The target, bacteriohemerythrin from Thermosynechococcus: MALTYFEWTDELKTGVAMIDAHHRELVEAVNDLAGAINRGEGRGAIQRLLAFLRYYAEWHFEKEESCAHQAQCPLAETNCQAHRQFLTLLQDFQSAYRQSPEDESLPTRLHESLANWLVSHIMKIDKKIGEYLNAQSPASS

The starting design, a 63-residue minibinder: QTLDEKELRMFRIFRRLLKNGPGEMDRVLSELAEIVRRSRDKRPLQRFYDGFRALARYHLPNQ

Folding the sequences together gives this model.
């Protein structure tokens, strides 16, 4: 079963250049996982991509949360809670993947969950944070 | 170039190692080290580089 790559489109833009650059790279990382699965790469390659994805997501989430918190964005806590859910999803998969190395369906199920979560999170939360941050830009009066 | 932009660039370079395999390790780590060496933000980037180096050693053991 060949996984579909996640397409970066203008609809995903939050309008905040830093966040959009972070999100574009995160999409690329999810696509790297799909590519590795489609090519039938071994467990080591999949585990390395997951480790990278976790490290990147933690870094990105900290940056985004700091921006939202400093701006006193009303969605700051909702965003943090969503980010914790994502990191839990990733941790649960990494644990299951270690415990069930013969279950070849796990990487595909994770990729689908990650792709779905990411699109939903950007569209429901991050775009609203972006609108809020852009509205907080200093005005000439 | 801001610290955030340098960090993102380092992630992009490291991602190349993961895609291409351990044969690229020395080249990728040298590129990352060069970013740290040329930057005014040495301490935060050095810590960031140390993280990438640890990640590579743990998941890409290469003799």
């Amino acid at each position: 079963m060949a996984l579909t790559y996640f397409e970066w489109t203008d609809e995903l833009k939050t309008g905040v250049a830093m966040i959009d650059a972070h999100h574009r790279e995160l999409v690329e990382a999810v696509n790297d996982l799909a590519g590795a699965i489609n090519r039938g790469e071994g467990r080591g390659a999949i585990q390395r991509l997951l480790a990278f994805l976790r490290y990147y997501a933690e870094w990105h989430f900290e940056k985004e949360e700091s921006c939202a918190h400093q701006a006193q964005c009303p969605l700051a806590e909702t965003n943090c809670q969503a980010h914790r859910q994502f990191l839990t999803l990733l941790q649960d998969f990494q644990s299951a993947y270690r415990q069930s190395p013969e279950d070849e369906s796990l990487p595909t199920r994770l990729h689908e969950s990650l792709a779905n979560w990411l699109v939903s999170h950007i569209m429901k939360i991050d775009k609203k944070i972006g609108e809020y941050l852009n509205a907080q830009s200093p005005a000439s009066s | 170039q801001t610290l955030d932009e340098k960090e993102l660039r380092m992630f992009r370079i490291f991602r190349r190692l993961l895609k291409n395999g351990p044969g690229e390790m020395d080249r990728v780590l040298s590129e990352l080290a060069e970013i740290v060496r040329r930057s005014r933000d040495k301490r935060p980037l050095q810590r960031f580089y140390d993280g990438f180096r640890a990640l590579a050693r743990y998941h890409l053991p290469n003799q």

The site lay on the target's helices, where an aromatic patch (Phe52, Tyr55, Tyr56, Trp59) adjoined an acidic strip (Glu25, Glu28, Asp32). Target Met18, His22 and Lys63 marked one end, and Arg48 and Ala51 the other. The binder met this surface with helix 1, helix 3 and the loop after helix 3. All complexes described here were modelled, and all binding outcomes were predicted from them rather than measured.

The starting sequence served as the first working design, the one against which a mutant was judged. F52S replaced a phenylalanine in binder helix 3 that rested against target Tyr55. For this variant, the interface was predicted to bind worse. Serine hydrogen-bonded to Tyr55, but binder Glu7 lost its hydrogen bond to target Trp59, and binder Leu8 left target Tyr56. A small polar group was probably a poor substitute for nonpolar bulk beside the tyrosine ring.

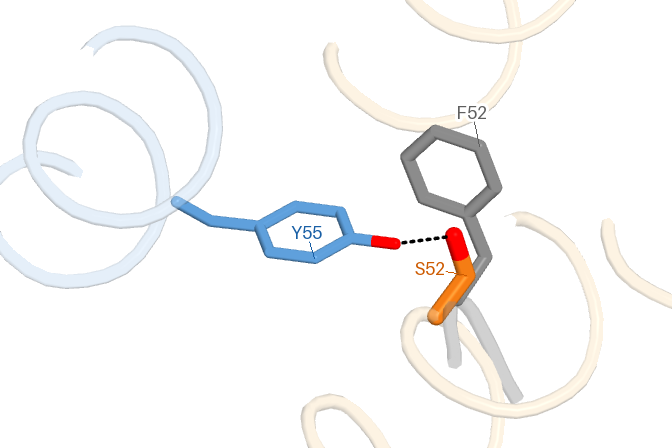
F52S beside target Tyr55, with the old side chain in gray, the new one in orange and the target in blue. Only one of the repeated predictions is pictured each time, with dashes for its possible hydrogen bonds; the text goes by what most predictions agree on, which may be fewer bonds.

L55F changed a helix 3 leucine that touched target Ala51. With this mutation, the binder's engagement was expected to be enhanced. Phenylalanine kept Ala51 and also reached target Phe52 and Tyr55, suggesting that the larger ring filled space at the edge of the aromatic patch. L55F entered the working design.

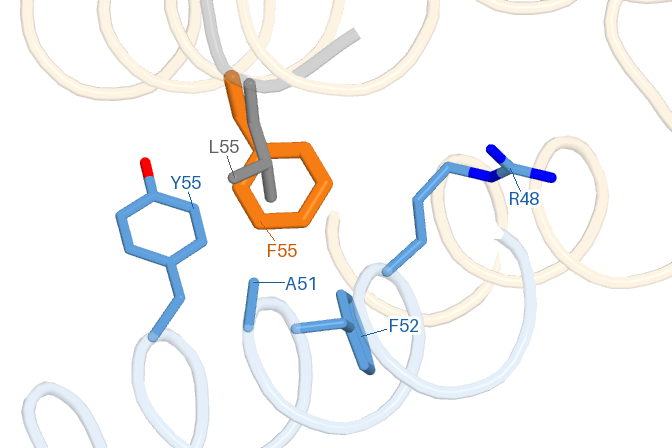
L55F with target Arg48, Ala51, Phe52 and Tyr55.

F11L altered the helix 1 residue nestled among target Phe52, Tyr55, Tyr56 and Trp59. The modelled complex was less stable. Leucine touched the same residues, while elsewhere binder Glu7 lost its hydrogen bond to Trp59 and binder Pro61 replaced His59 against target Arg48. A flat ring probably fitted these aromatic neighbours more closely than a smaller, branched chain could.

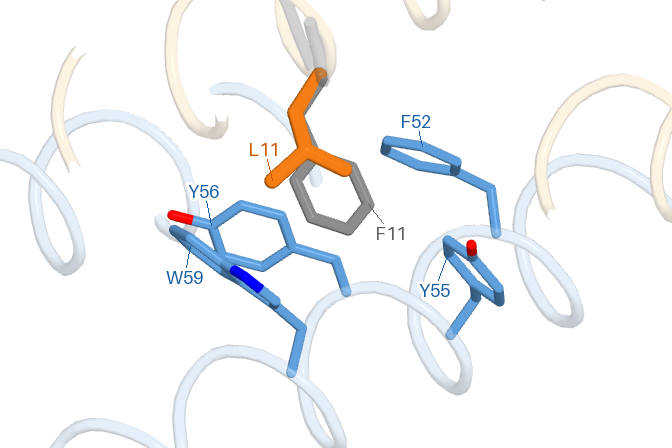
F11L among target Phe52, Tyr55, Tyr56 and Trp59.

F48Y added a hydroxyl to the helix 3 ring that leaned on target Trp59. Computed binding was essentially unaltered, so the mutation was not kept. Tyrosine made the same contact, and its hydroxyl apparently found no partner.

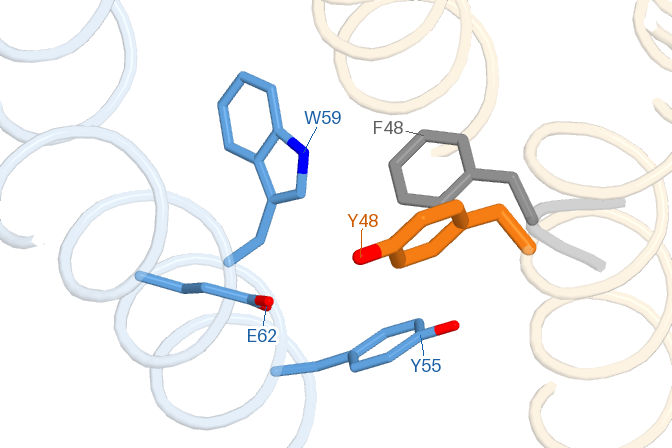
F48Y near target Tyr55, Trp59 and Glu62.

L60Y changed a leucine in the binder's last loop that lay against target Arg48. This variant was predicted to bind better. Tyrosine kept that contact and added a hydrogen bond to the arginine. Binder Leu18 also gained contact with target Leu49, although binder Phe55 and His59 drew away from target Tyr55 and Ala51, respectively. Tyrosine can offer arginine both a broad face and a polar tip, which plausibly explained the gain. L60Y joined L55F in the working design.

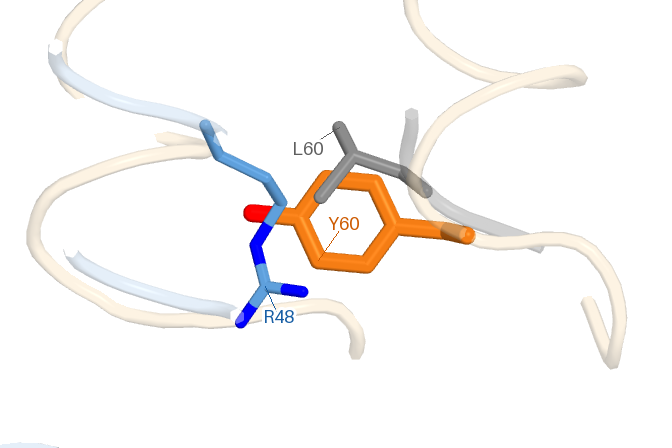
L60Y beside target Arg48.

F55I replaced the binder ring that now touched target Ala51 and Phe52. Engagement was expected to be impaired. Isoleucine met only target Tyr55, and new contacts from binder Phe48 to that tyrosine and from binder His59 to target Ala51 did not make up the difference. The shorter chain probably could not reach target Phe52.

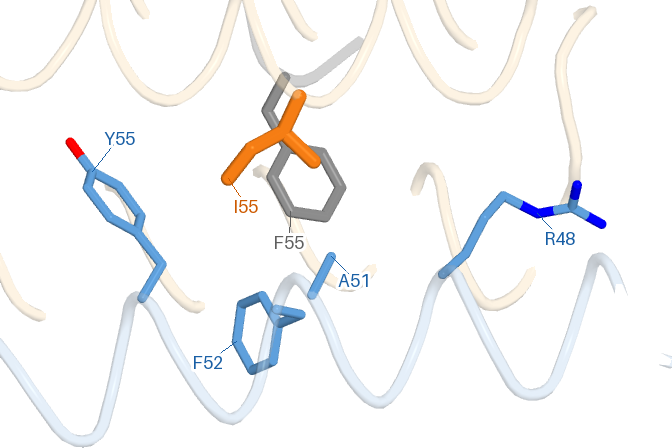
F55I with target Arg48, Ala51, Phe52 and Tyr55.

F55L returned the same position, with its contacts to target Ala51 and Phe52, to the original leucine. The complex was predicted to be less stable. Leucine only grazed target Ala51 and Tyr55, though binder Leu18 picked up target Arg48. Both aliphatic residues had now ranked below phenylalanine, consistent with a need for the ring's reach.

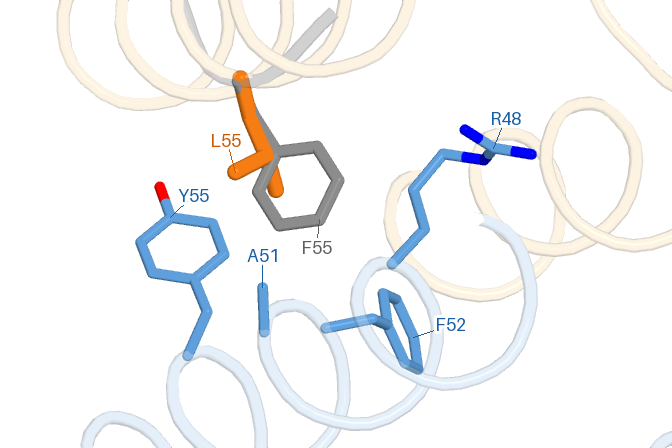
F55L with target Arg48, Ala51, Phe52 and Tyr55.

E7D shortened a helix 1 glutamate that lay against target Trp59, hydrogen-bonded to it and formed a salt bridge with target Lys63. Computed binding was far weaker. Aspartate retained all these interactions, so the contacts did not explain the loss. Making them with a shorter side chain may have strained their geometry.

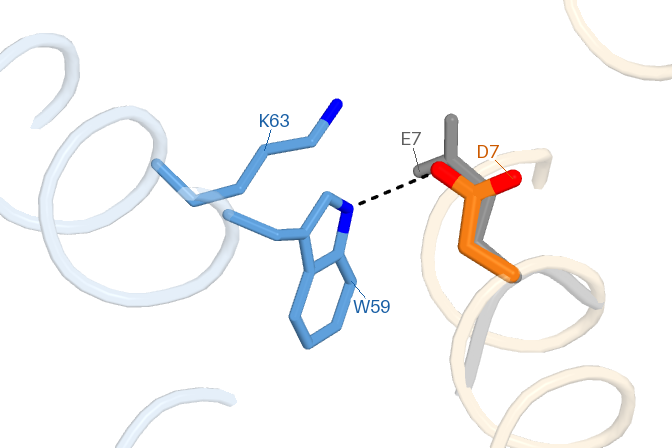
E7D beside target Trp59 and Lys63.

Y60D put aspartate in place of the loop tyrosine that touched and hydrogen-bonded to target Arg48. The resulting interface was predicted to bind worse. Despite its opposite charge, aspartate made no lasting contact with the arginine or any other target residue, although binder His59 and Pro61 settled against target Ala51 and Arg48, respectively. Size and contact surface seemed to matter more here than charge.

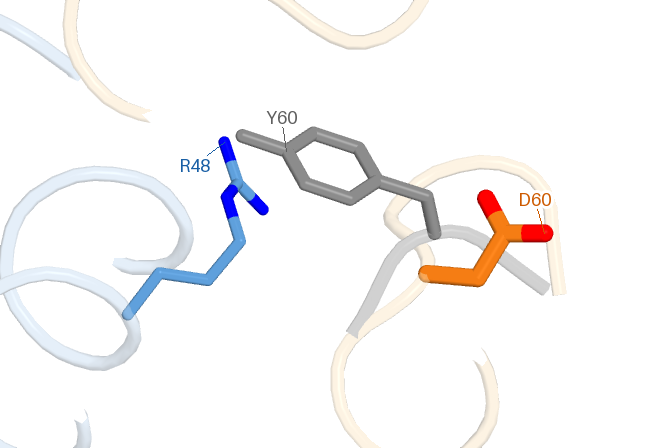
Y60D near target Arg48.

R15K changed the helix 1 arginine that formed salt bridges with target Glu25, Glu28 and Asp32 and pressed against Glu28 and Phe52. Engagement was expected to be preserved. Lysine kept the bridges and the Phe52 contact, though close packing against Glu28 was lost, as was that of binder Lys19 against Asp32. The acidic strip appeared to accept either long, positive side chain. The working design kept arginine.

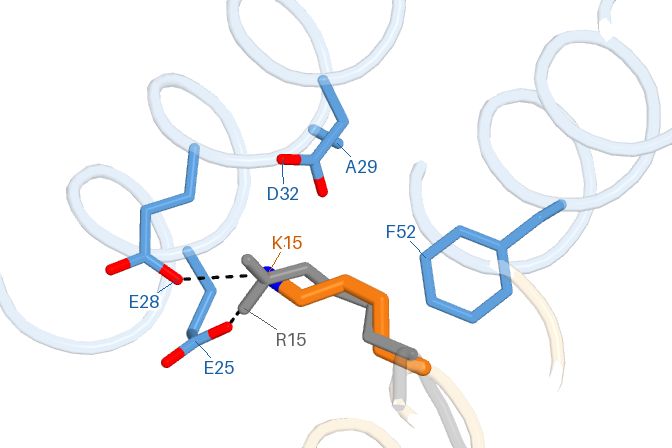
R15K with target Glu25, Glu28, Ala29, Asp32 and Phe52.

The next mutant combined D4S, L8I and Y60D. In helix 1, Asp4 had touched target Met18 and His22, hydrogen-bonding to the latter, and Leu8 had sat among target Ala21, His22, Glu25, Tyr56 and Trp59. Binder Tyr60 had held target Arg48. With all three mutations, the modelled complex was far less stable. Ser4 kept only the hydrogen bond, Ile8 lost Tyr56 and Trp59, and Asp60 again had no steady partner. Y60D alone had cost less, so the helix 1 mutations probably added to the damage, but their shares could not be separated.

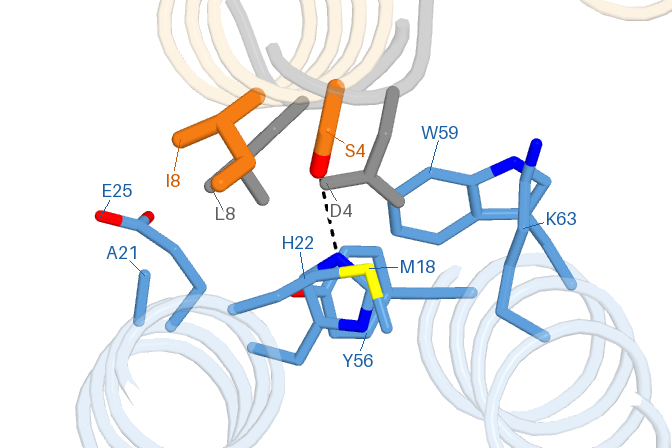
L8I and D4S with target Met18, Ala21, His22, Glu25, Tyr56, Trp59 and Lys63.

D4P changed only the binder aspartate that met target Met18 and His22. This variant was predicted to bind worse. Proline still touched Met18 but lost both the packing and the hydrogen bond with His22. Leaving the histidine altogether was a likely cause, though proline's rigid backbone may also have mattered.

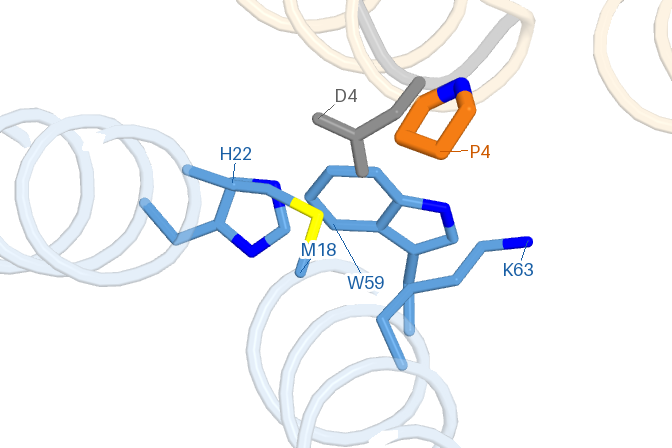
D4P near target Met18, His22, Trp59 and Lys63.

E7Q, F48R and F52L came together. Binder Glu7 had engaged target Trp59 and Lys63, while binder Phe48 and Phe52 had rested on target Trp59 and Tyr55, respectively. With these mutations, engagement was expected to be enhanced. Gln7 kept the packing and hydrogen bond to Trp59 but gave up the salt bridge. The binder's new Arg48 stayed against Trp59 and hydrogen-bonded to Tyr55, its Leu52 still covered Tyr55, and its Asp4 gained contact with Trp59. Adding a hydrogen bond while preserving the packing may have helped, but no single mutation could be credited. All three entered the working design.

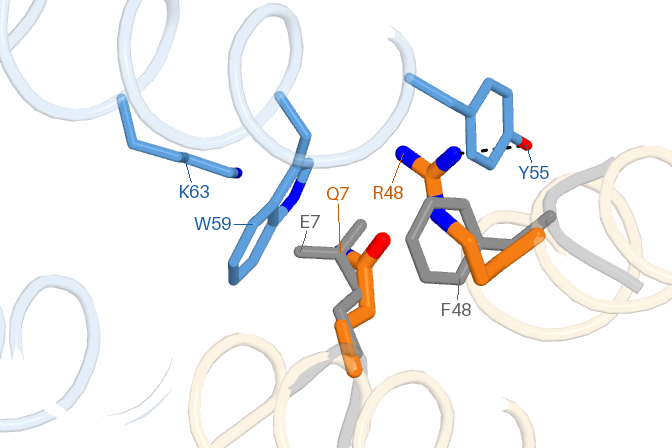
E7Q and F48R with target Tyr55, Trp59 and Lys63.

L8F, F14G and R15K all fell in binder helix 1. Leu8 had occupied the pocket running from target Ala21 to Trp59, Phe14 had touched target Phe52, and Arg15 had spanned the acidic strip. Computed binding was about the same. Phe8 kept leucine's partners and Lys15 kept the salt bridges, while Gly14 scarcely reached Phe52. Binder Asp4 traded its contacts with target Met18 and Trp59 and its His22 hydrogen bond for a salt bridge to target Lys63, and binder Glu5 took over Met18. Gains and losses may have cancelled, and none of these mutations was kept.

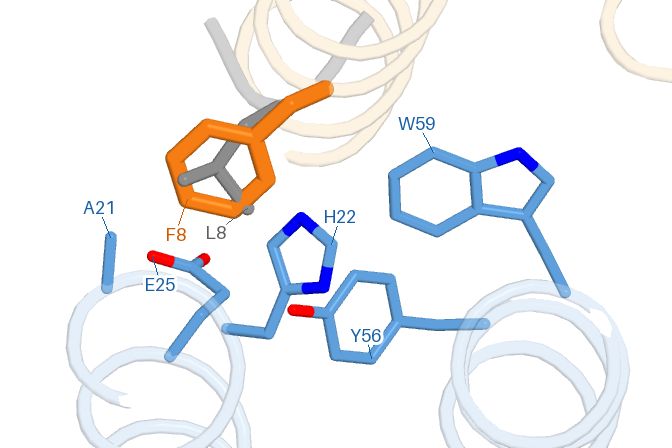
L8F among target Ala21, His22, Glu25, Tyr56 and Trp59.

K19Q removed the charge from a helix 1 lysine that lay against target Asp32 and formed a salt bridge with it. This variant was predicted to bind no differently. Glutamine stayed in contact and made a hydrogen bond instead, apparently an adequate substitute at this end of the strip. Lysine remained in the working design.

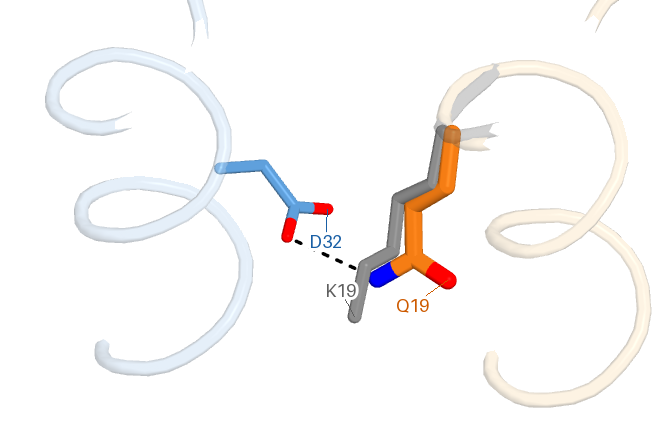
K19Q beside target Asp32.

F11W enlarged the binder ring surrounded by target Phe52, Tyr55, Tyr56 and Trp59. Engagement was expected to be preserved. Tryptophan kept those neighbours, while binder Phe55 regained target Tyr55 and binder Asp4 left Trp59. Taken with F11L, this suggested that the position rewarded an aromatic ring but not extra size. Phenylalanine stayed.

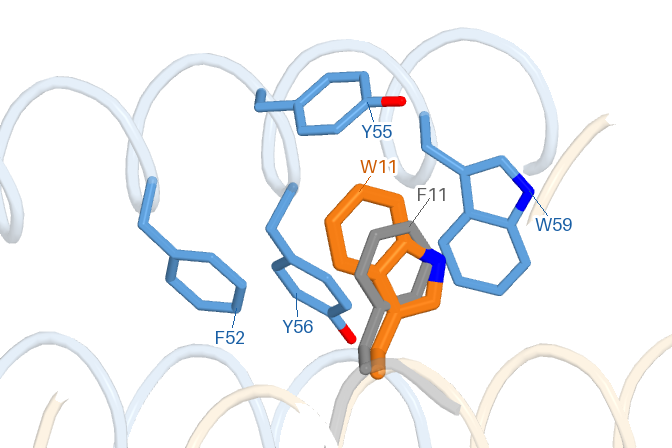
F11W among target Phe52, Tyr55, Tyr56 and Trp59.

K6E reversed the charge of a helix 1 residue that had no persistent contact with the target. The modelled complex was about as stable as before. Glutamate found no partner either, presumably because the position lay outside the interface, and it was not adopted.

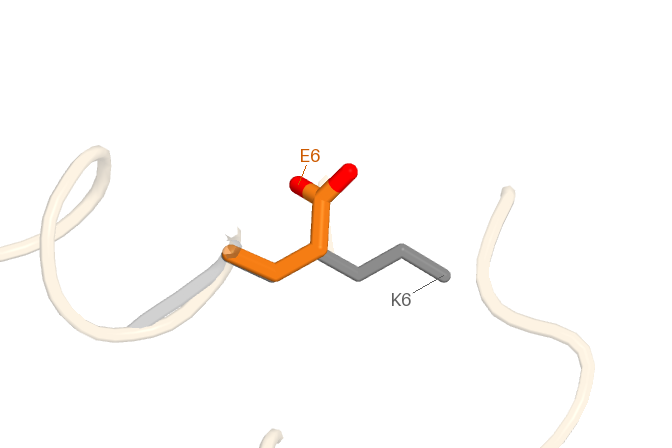
K6E, with no target residue near enough to be drawn.

G51V added a side chain where helix 3 only brushed target Tyr55. Computed binding was essentially unaltered. Both valine and binder Arg48 now packed against Tyr55, so added contact did not translate into a gain. Valine's modest helix propensity may have offset the benefit, and glycine was retained.

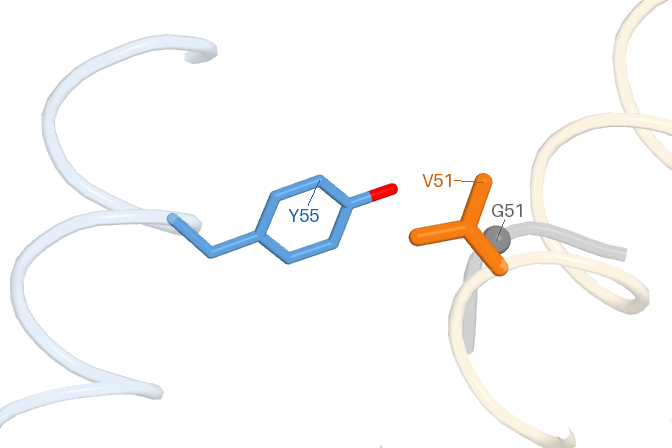
G51V beside target Tyr55.

The best design overall carried E7Q, F48R, F52L, L55F and L60Y. It was predicted to bind far better than the start, and its interface was modelled with confidence.

Its sequence: QTLDEKQLRMFRIFRRLLKNGPGEMDRVLSELAEIVRRSRDKRPLQRRYDGLRAFARYHYPNQ

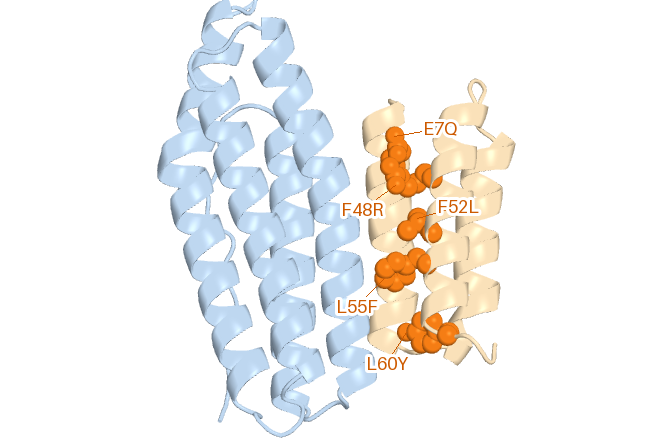
The final complex, with the target in pale blue, the binder in pale orange and the side chains that differ from the start as orange spheres.

The predictions favored a binder that covered the target's aromatic patch and made polar contacts around it. On helix 1, that meant phenylalanine or tryptophan at position 11, and arginine or lysine at 15 facing the acidic strip, alongside the unvaried Arg12 and Leu18. Position 8 suited leucine, or possibly phenylalanine, reaching target Tyr56 and Trp59. Position 7 seemed to need the length of glutamate or glutamine, though glutamine was seen only in combination, and position 4 did best with aspartate beside target His22. Positions 6, 19 and 51 tolerated the substitutions tried.

On helix 3 and the loop, the predictions favored phenylalanine at 55 against target Ala51 and Phe52, and tyrosine at 60 against target Arg48. They also favored a sizeable nonpolar residue at 52 over target Tyr55, and accepted an aromatic ring or, in combination, arginine at 48 along target Trp59. The choices they disfavored were mostly shorter side chains: proline at 4, aspartate at 7 or 60, leucine at 11, serine at 52, and leucine or isoleucine at 55.